Scientist: How does the starting design, a helical minibinder of 93 residues, sit on this EF-hand protein from Anaeramoeba ignava?

Target: MSELTQEQKEKLQEVFDLFDYNLDGKIEFDQLGSLIRAAGQFPTDTEIQEIIENFKQNETEVDFDKFLELIQRFEGAKEQKEEELIKAFSTLDKENNGFVLASDLRYALTKLGTPLPRDVVTQMIKEVGMDSDGKINYKEFVKMMIQK

Starting binder: SSFLIDFFVFNAMAIFVRRLRKLEKKIEKVFKDKKDKKKKDKKLQKIKKKFRKAPKDFEKTGDHKEFAEAFKELFNELREVEKEVEKDAKKKQ

A model of the two together, with the target as the first chain:
């Protein structure tokens, strides 16, 4: 992807404006990781630190044009991130058929590893959408969330 | 599985932004009275301020549970404004 569409830029502007609480068109570096993640990207902390280090020493903020540049950079890595997320979902895909039971996903997110509140998990599963059998097509879900 | 937890935790931000955007567009479309619109916009500004705080706190602590609880509260507050807008939109029909 060499250029962002006008629709993509409009959605990114809405995300940027949400973080631009000073209304000065700039976002502080200490929010950069969260800003990029709210835009649907999955940077590592190391990647964020490397980005910050490439700015001049007297710079502490990014403007919208720079934000678009950074998002376009992460767009180039989306296929790899998509593969990683699909692999994580596949550990819950008992039948190896591209679907996970919503109940298994809820159990994994609330009982295994770092527990999330059940209400939050329930809301997120509703946003994903499950079929009549209580199953989630996780490849489509990942594609939808990453490719927005 | 921490990668999957991170995905769900940070997707809460994207979901919240999408619902907030839809609500803002509905307020602009439905409410022509500056007083009603201003009242709703003021409530949304309070919610936006709270939204900005949660990711900032997470960057300092890395606490996924605190982050998730903050977004549960944010979704509840957003839902309350959504209900109010829907109720007031019916009165204007």
């Amino acid at each position: 992807m060499s250029e962002l569409t006008q629709e993509q830029k409009e959605k990114l502007q809405e995300v940027f404006d949400l973080f631009d609480y000073n209304l000065d068109g700039k976002i502080e570096f200490d929010q950069l990781g969260s800003l990029i993640r709210a835009a649907g990207q999955f940077p590592t902390d190391t990647e964020i630190q490397e980005i910050i280090e490439n700015f001049k020493q007297n710079e502490t903020e990014v403007d919208f044009d720079k934000f678009l540049e950074l998002i376009q950079r992460f767009e180039g890595a989306k296929e790899q991130k998509e593969e990683e997320l699909i692999k994580a979902f596949s550990t819950l895909d008992k039948e190896n058929n591209g679907f996970v039971l919503a109940s298994d996903l809820r159990y994994a997110l609330t009982k295994l590893g770092t527990p999330l509140p059940r209400d939050v998990v329930t809301q997120m599963i509703k946003e994903v959408g499950m079929d009549s059998d209580g199953k989630i097509n996780y490849k489509e879900f990942v594609k939808m969330m990453i490719q927005k | 599985s921490s990668f999957l937890i991170d995905f769900f935790v940070f997707n809460a931000m994207a979901i919240f932004v999408r619902r907030l955007r839809k609500l803002e567009k509905k307020i602009e479309k439905v409410f022509k009275d500056k007083k009603d619109k201003k009242k709703k916009d003021k409530k949304l500004q309070k919610i936006k301020k709270k939204f900005r705080k949660a990711p900032k706190d997470f960057e300092k602590t890395g606490d996924h549970k605190e982050f998730a609880e903050a977004f549960k509260e944010l979704f509840n507050e957003l839902r309350e404004v959504e209900k109010e807008v829907e109720k007031d939109a019916k009165k204007k029909q």

Colleague: Binder helix 1 lays Phe3, Leu4, Phe7 and Phe8 against a greasy target surface that includes Leu85, Phe89, Leu109 and Met145. Helix 2 meets the target's Leu18 and Phe19, with polar contacts around Ser34. The structures and all effects on binding are a prediction model's presumably reasonable guesses, not measurements.

Scientist: What does p.Phe7Lys do in binder helix 1?

Colleague: Predicted binding is weaker. The ring rests on the target's Phe42, Leu85 and Met145, where a charge is probably unwelcome, though the mutant's placement is too uncertain to tell.

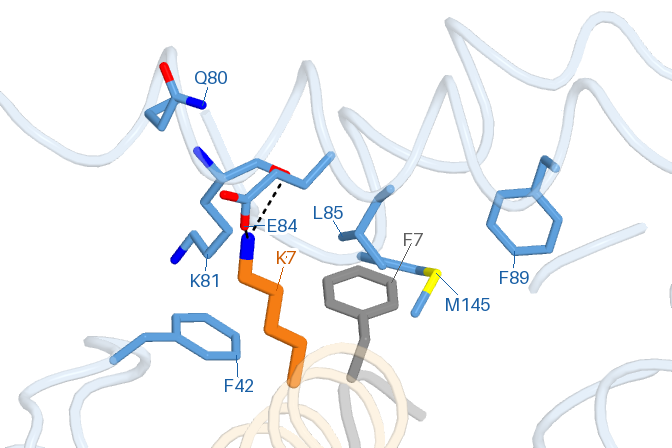
The p.Phe7Lys site, old side chain gray and new orange, with target residues including Phe42, Leu85 and Met145 in blue. Throughout, dashed lines are the polar contacts of just the one model drawn; some don't hold up in repeat predictions, and the text doesn't count them.

Scientist: And p.Arg21Val, further along?

Colleague: It is predicted to bind better and becomes the working design. Valine still touches the target's Glu14 but gives up arginine's salt bridge. Binder Arg18 also loses its bridge to target Glu127, so the contacts don't explain the gain.

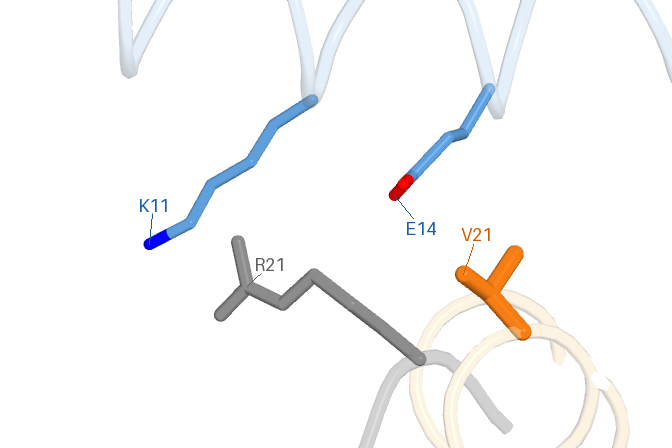
The p.Arg21Val site with target Lys11 and Glu14.

Scientist: What about p.Phe8Met?

Colleague: This mutant is predicted to bind more weakly. Methionine keeps the target's Leu109 and Met124 but loses Phe89, Leu105 and Phe141. A flexible chain probably fills this hollow less well than a broad ring.

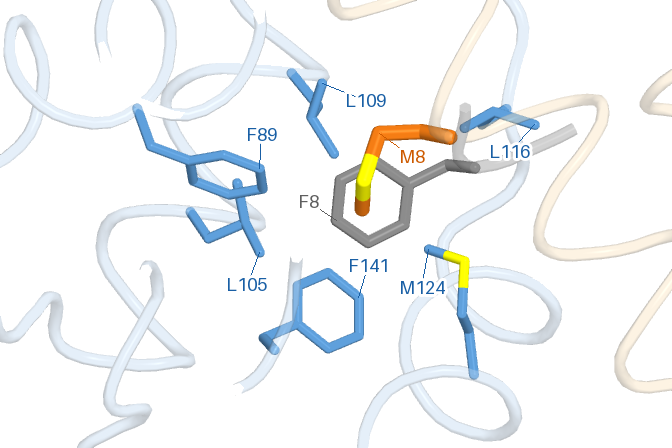
The p.Phe8Met site among target Phe89, Leu105, Leu109, Met124 and Phe141.

Scientist: Suppose p.Phe7Gln comes with p.Arg79His, in helix 3?

Colleague: The pair is predicted to bind worse. Glutamine keeps the target's Phe42 and Leu85 but loses Met145, and histidine drops arginine's salt bridge to target Asp119. Either could matter, though a polar amide seems ill suited to greasy neighbors.

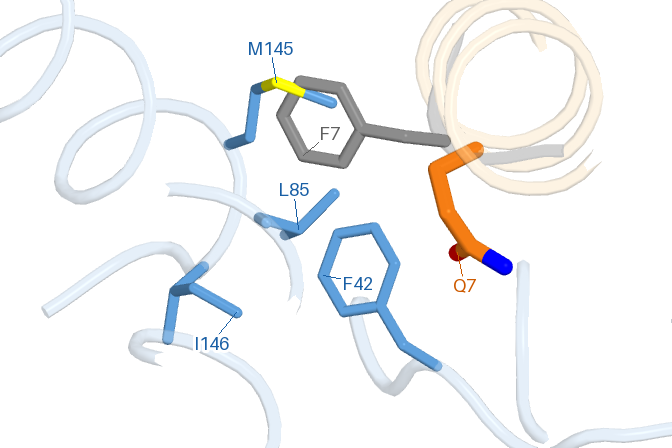
The p.Phe7Gln site with target Phe42, Leu85 and Met145.

Scientist: How does p.Lys25Glu fare in helix 1?

Colleague: Predicted binding weakens. Lysine forms a salt bridge with the target's Glu14, and glutamate presumably turns that attraction into repulsion.

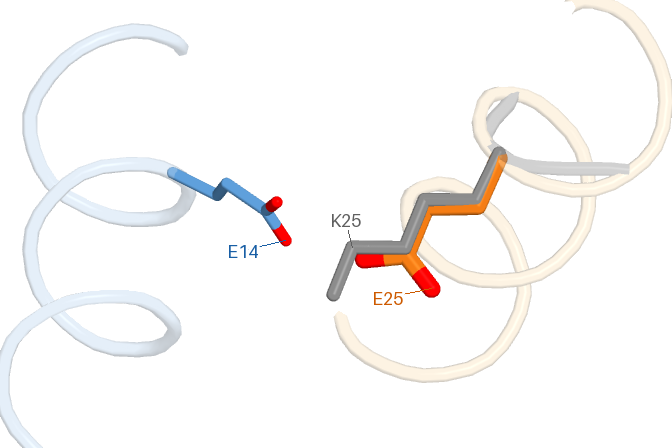
The p.Lys25Glu site near target Glu14, with the old binder overlaid on the new pose.

Scientist: And p.Phe8Ile?

Colleague: It is predicted to bind worse. Isoleucine touches the target's Leu109 and Leu116 but misses Phe89, Leu105, Met124 and Phe141. As with methionine, being hydrophobic seems insufficient without the ring's bulk.

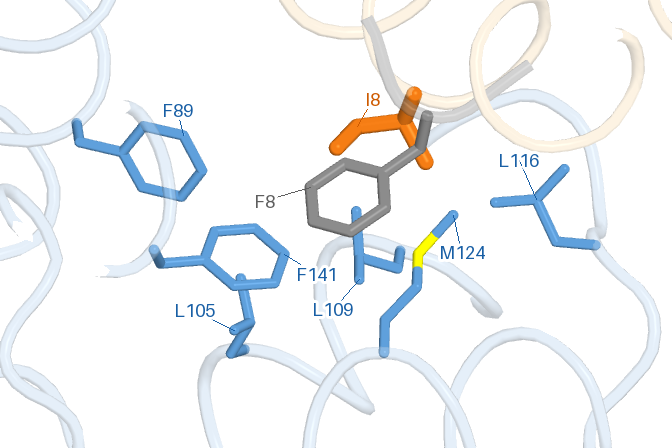
The p.Phe8Ile site with target Phe89, Leu109, Leu116 and Phe141.

Scientist: What happens with p.Arg18His in helix 1 and p.Lys65Gln in helix 3?

Colleague: Together they give weaker predicted binding. Histidine removes a positive charge near the target's Lys148 and makes no lasting contact. Glutamine reaches target Pro115, where lysine had no regular partner. Both sound harmless, so the contacts leave the loss unexplained.

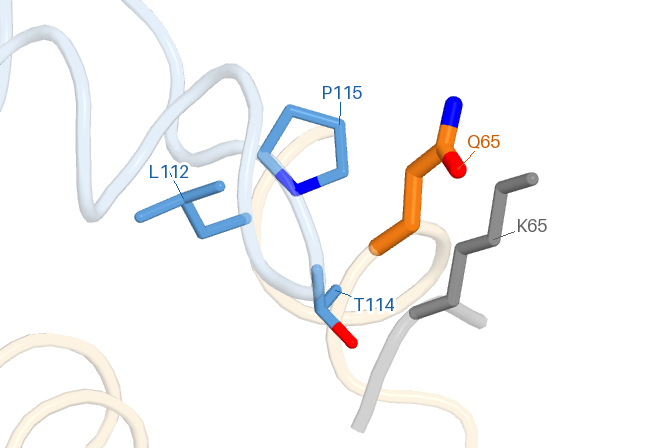
The p.Lys65Gln site by target Leu112, Thr114 and Pro115.

Scientist: What of p.Phe7Ile with p.Pro55Ile, in helix 2?

Colleague: This mutant is predicted to bind far more tightly and becomes the working design. Binder Ile7 keeps the target's Leu85 and Met145, though not Phe42. Where proline only grazes the target, Ile55 settles against Phe19 and Ser34. Removing proline may also steady the helix, but neither change can be credited alone.

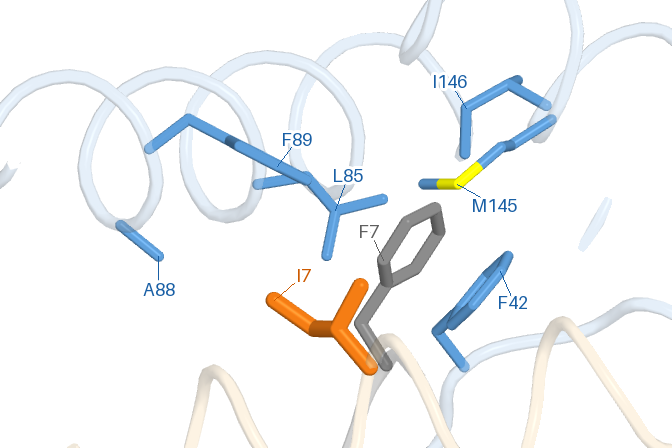
The p.Phe7Ile site with target Phe42, Leu85 and Met145.

Scientist: How about p.Leu4Ala with p.Asn11Gln, both in helix 1?

Colleague: Predicted binding is much weaker. Alanine keeps the target's Ala88 but cannot reach leucine's other partners, Phe89 and Leu92. Glutamine keeps target Met145 and trades Phe42 for Met124. Binder Ile55 also leaves target Phe19. Lost hydrophobic packing is a plausible cause, but the two changes can't be separated.

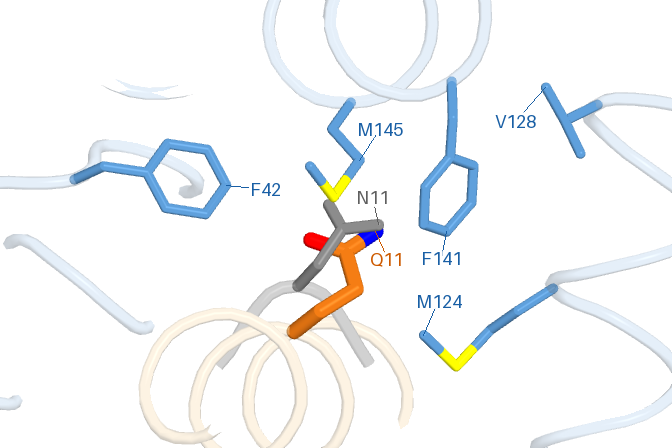
The p.Asn11Gln site with target Phe42, Met124 and Met145.

Scientist: And p.Glu59Lys, in helix 2?

Colleague: It is predicted to bind far worse. Glutamate hydrogen-bonds to the target's Ser34, an acceptor role lysine cannot fill. That may be why, although the mutant has no reliable placement to inspect.

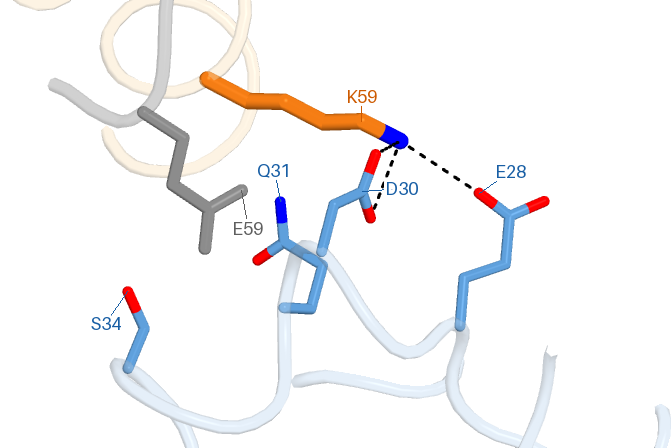
The p.Glu59Lys site near target Asp30, Gln31 and Ser34.

Scientist: What does p.Phe3Tyr do, at the start of helix 1?

Colleague: Predicted binding is about the same, so phenylalanine stays. Either ring lies against the target's Leu85 and Ala88, suggesting room for the hydroxyl but little benefit.

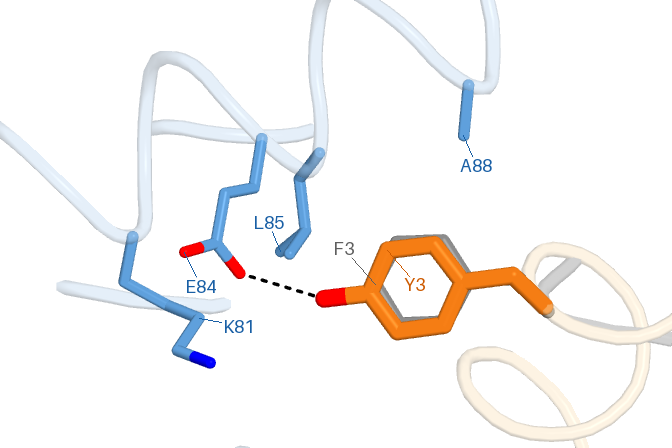
The p.Phe3Tyr site with target Leu85 and Ala88.

Scientist: And p.Phe10Asn with p.Ile15Val, in the same helix?

Colleague: The pair is predicted to bind more weakly. Asparagine keeps the ring's contact with the target's Arg37, adds a hydrogen bond to it and touches Phe42. Valine loses isoleucine's contact with target Val128 and only brushes Val120. The binder also shifts, taking its Ile55 off target Phe19, so a new hydrogen bond is no guarantee of a gain.

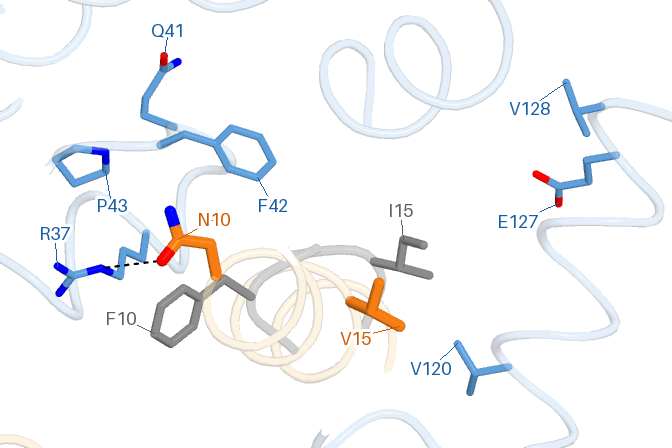
The p.Phe10Asn and p.Ile15Val sites with target Arg37, Phe42, Val120 and Val128.

Scientist: What about p.Ile5Tyr?

Colleague: Predicted binding is essentially unchanged, and tyrosine isn't kept. Isoleucine lies against the target's Leu109, Gly113 and Thr114, whereas tyrosine hydrogen-bonds to the Thr114 backbone. The bond may simply offset the lost packing.

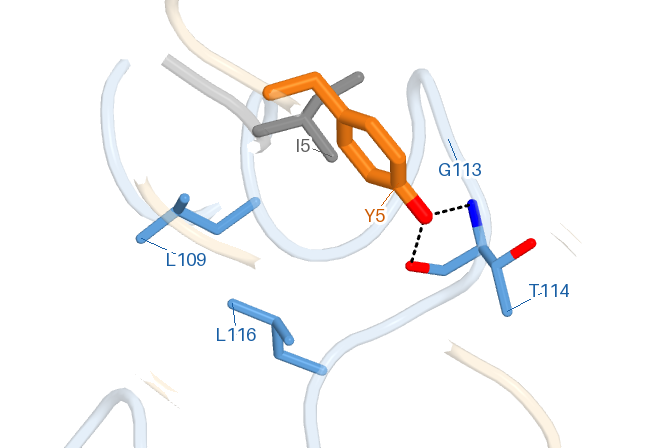
The p.Ile5Tyr site with target Leu109, Gly113 and Thr114.

Scientist: And its neighbor, with p.Leu4Phe?

Colleague: That mutant is predicted to bind worse. Like leucine, the ring touches the target's Ala88, Phe89 and Leu92, but binder Ile55 loses target Phe19. Perhaps the different shape disturbs how the binder sits.

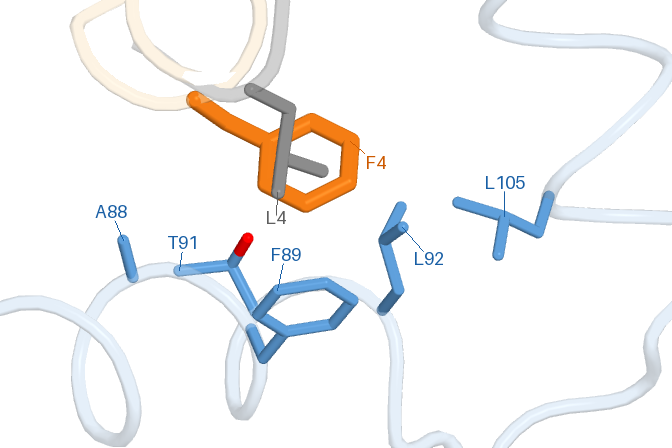
The p.Leu4Phe site with target Ala88, Phe89 and Leu92.

Scientist: How does p.Arg79Ala fare in helix 3?

Colleague: Predicted binding holds roughly steady, and arginine stays. Its salt bridge, now to the target's Glu127, disappears, while binder His64 and Ala68 pick up target Thr114 and Pro117. The bridge seems dispensable here.

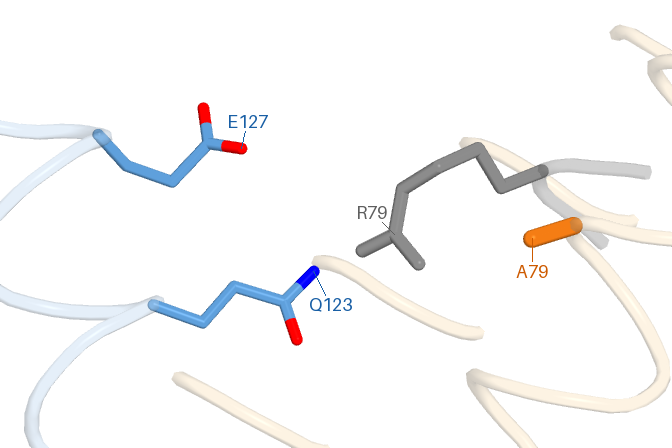
The p.Arg79Ala site with target Gln123 and Glu127.

Scientist: What about p.Leu4Met with p.Phe75Tyr, in helix 3?

Colleague: Weaker binding is predicted. Methionine keeps the target's Ala88 and Phe89 but loses Leu92, while the ring at binder position 75 moves from target Glu127 to Pro117 and Val120. Either could be responsible, though every mutant replacing binder Leu4 fares worse.

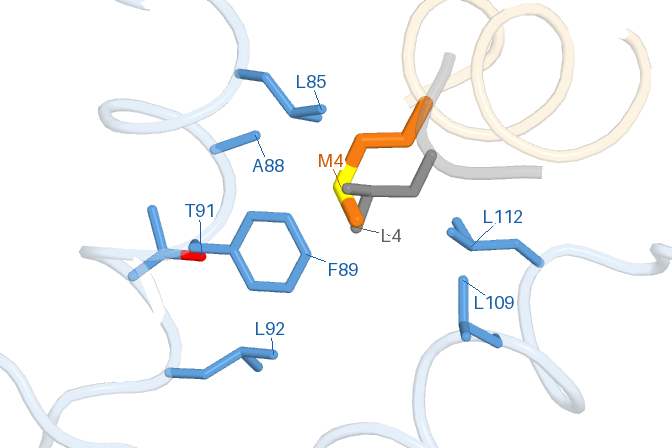
The p.Leu4Met site with target Ala88, Phe89 and Leu92.

Scientist: And p.Ile5Val?

Colleague: Predicted binding is stronger, and this becomes the working design. Valine leaves the target's Leu109, Gly113 and Thr114 for Leu116. A compact hydrophobic group may fit this loop better, though the contacts alone don't establish that.

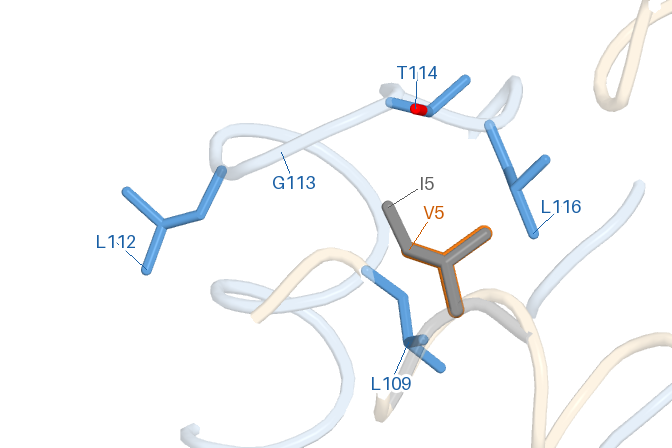
The p.Ile5Val site with target Leu109, Gly113, Thr114 and Leu116.

Scientist: Which design is best overall?

Colleague: The one carrying p.Ile5Val, p.Phe7Ile, p.Arg21Val and p.Pro55Ile. It is predicted to bind far better than the start, with a confidently modelled interface.

Final binder: SSFLVDIFVFNAMAIFVRRLVKLEKKIEKVFKDKKDKKKKDKKLQKIKKKFRKAIKDFEKTGDHKEFAEAFKELFNELREVEKEVEKDAKKKQ

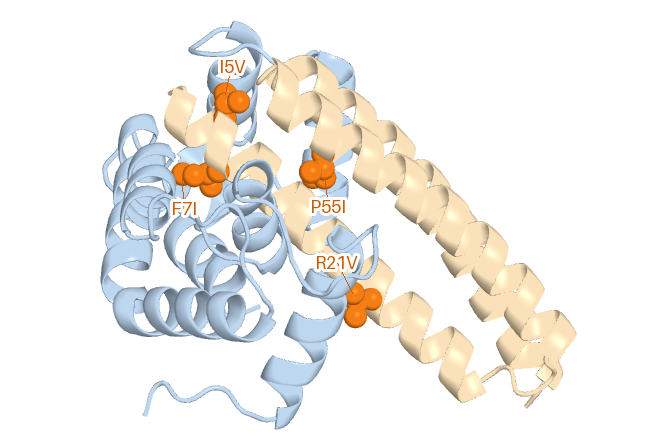
The final complex, target pale blue and binder pale orange, with side chains that differ from the start as orange spheres.

Scientist: So what does this target want from a binder?

Colleague: The predictions favor a well-fitted hydrophobic face on helix 1. That means binder Leu4 against target Ala88, Phe89 and Leu92, a small Val5 against Leu116, and a nonpolar position 7 against Leu85 and Met145. Position 8 prefers phenylalanine, which ends up among target Leu109, Leu116, Val121 and Met124, while position 3 accepts phenylalanine or tyrosine.

Elsewhere they favor binder Val21 and a positive Lys25 beside target Glu14, Glu59 hydrogen-bonding to target Ser34, and Ile55 against target Phe19, though its gain comes jointly with Ile7. They argue against lysine at binder position 7, shrinking Phe8, reshaping Leu4, and reversing the charge at 25 or 59.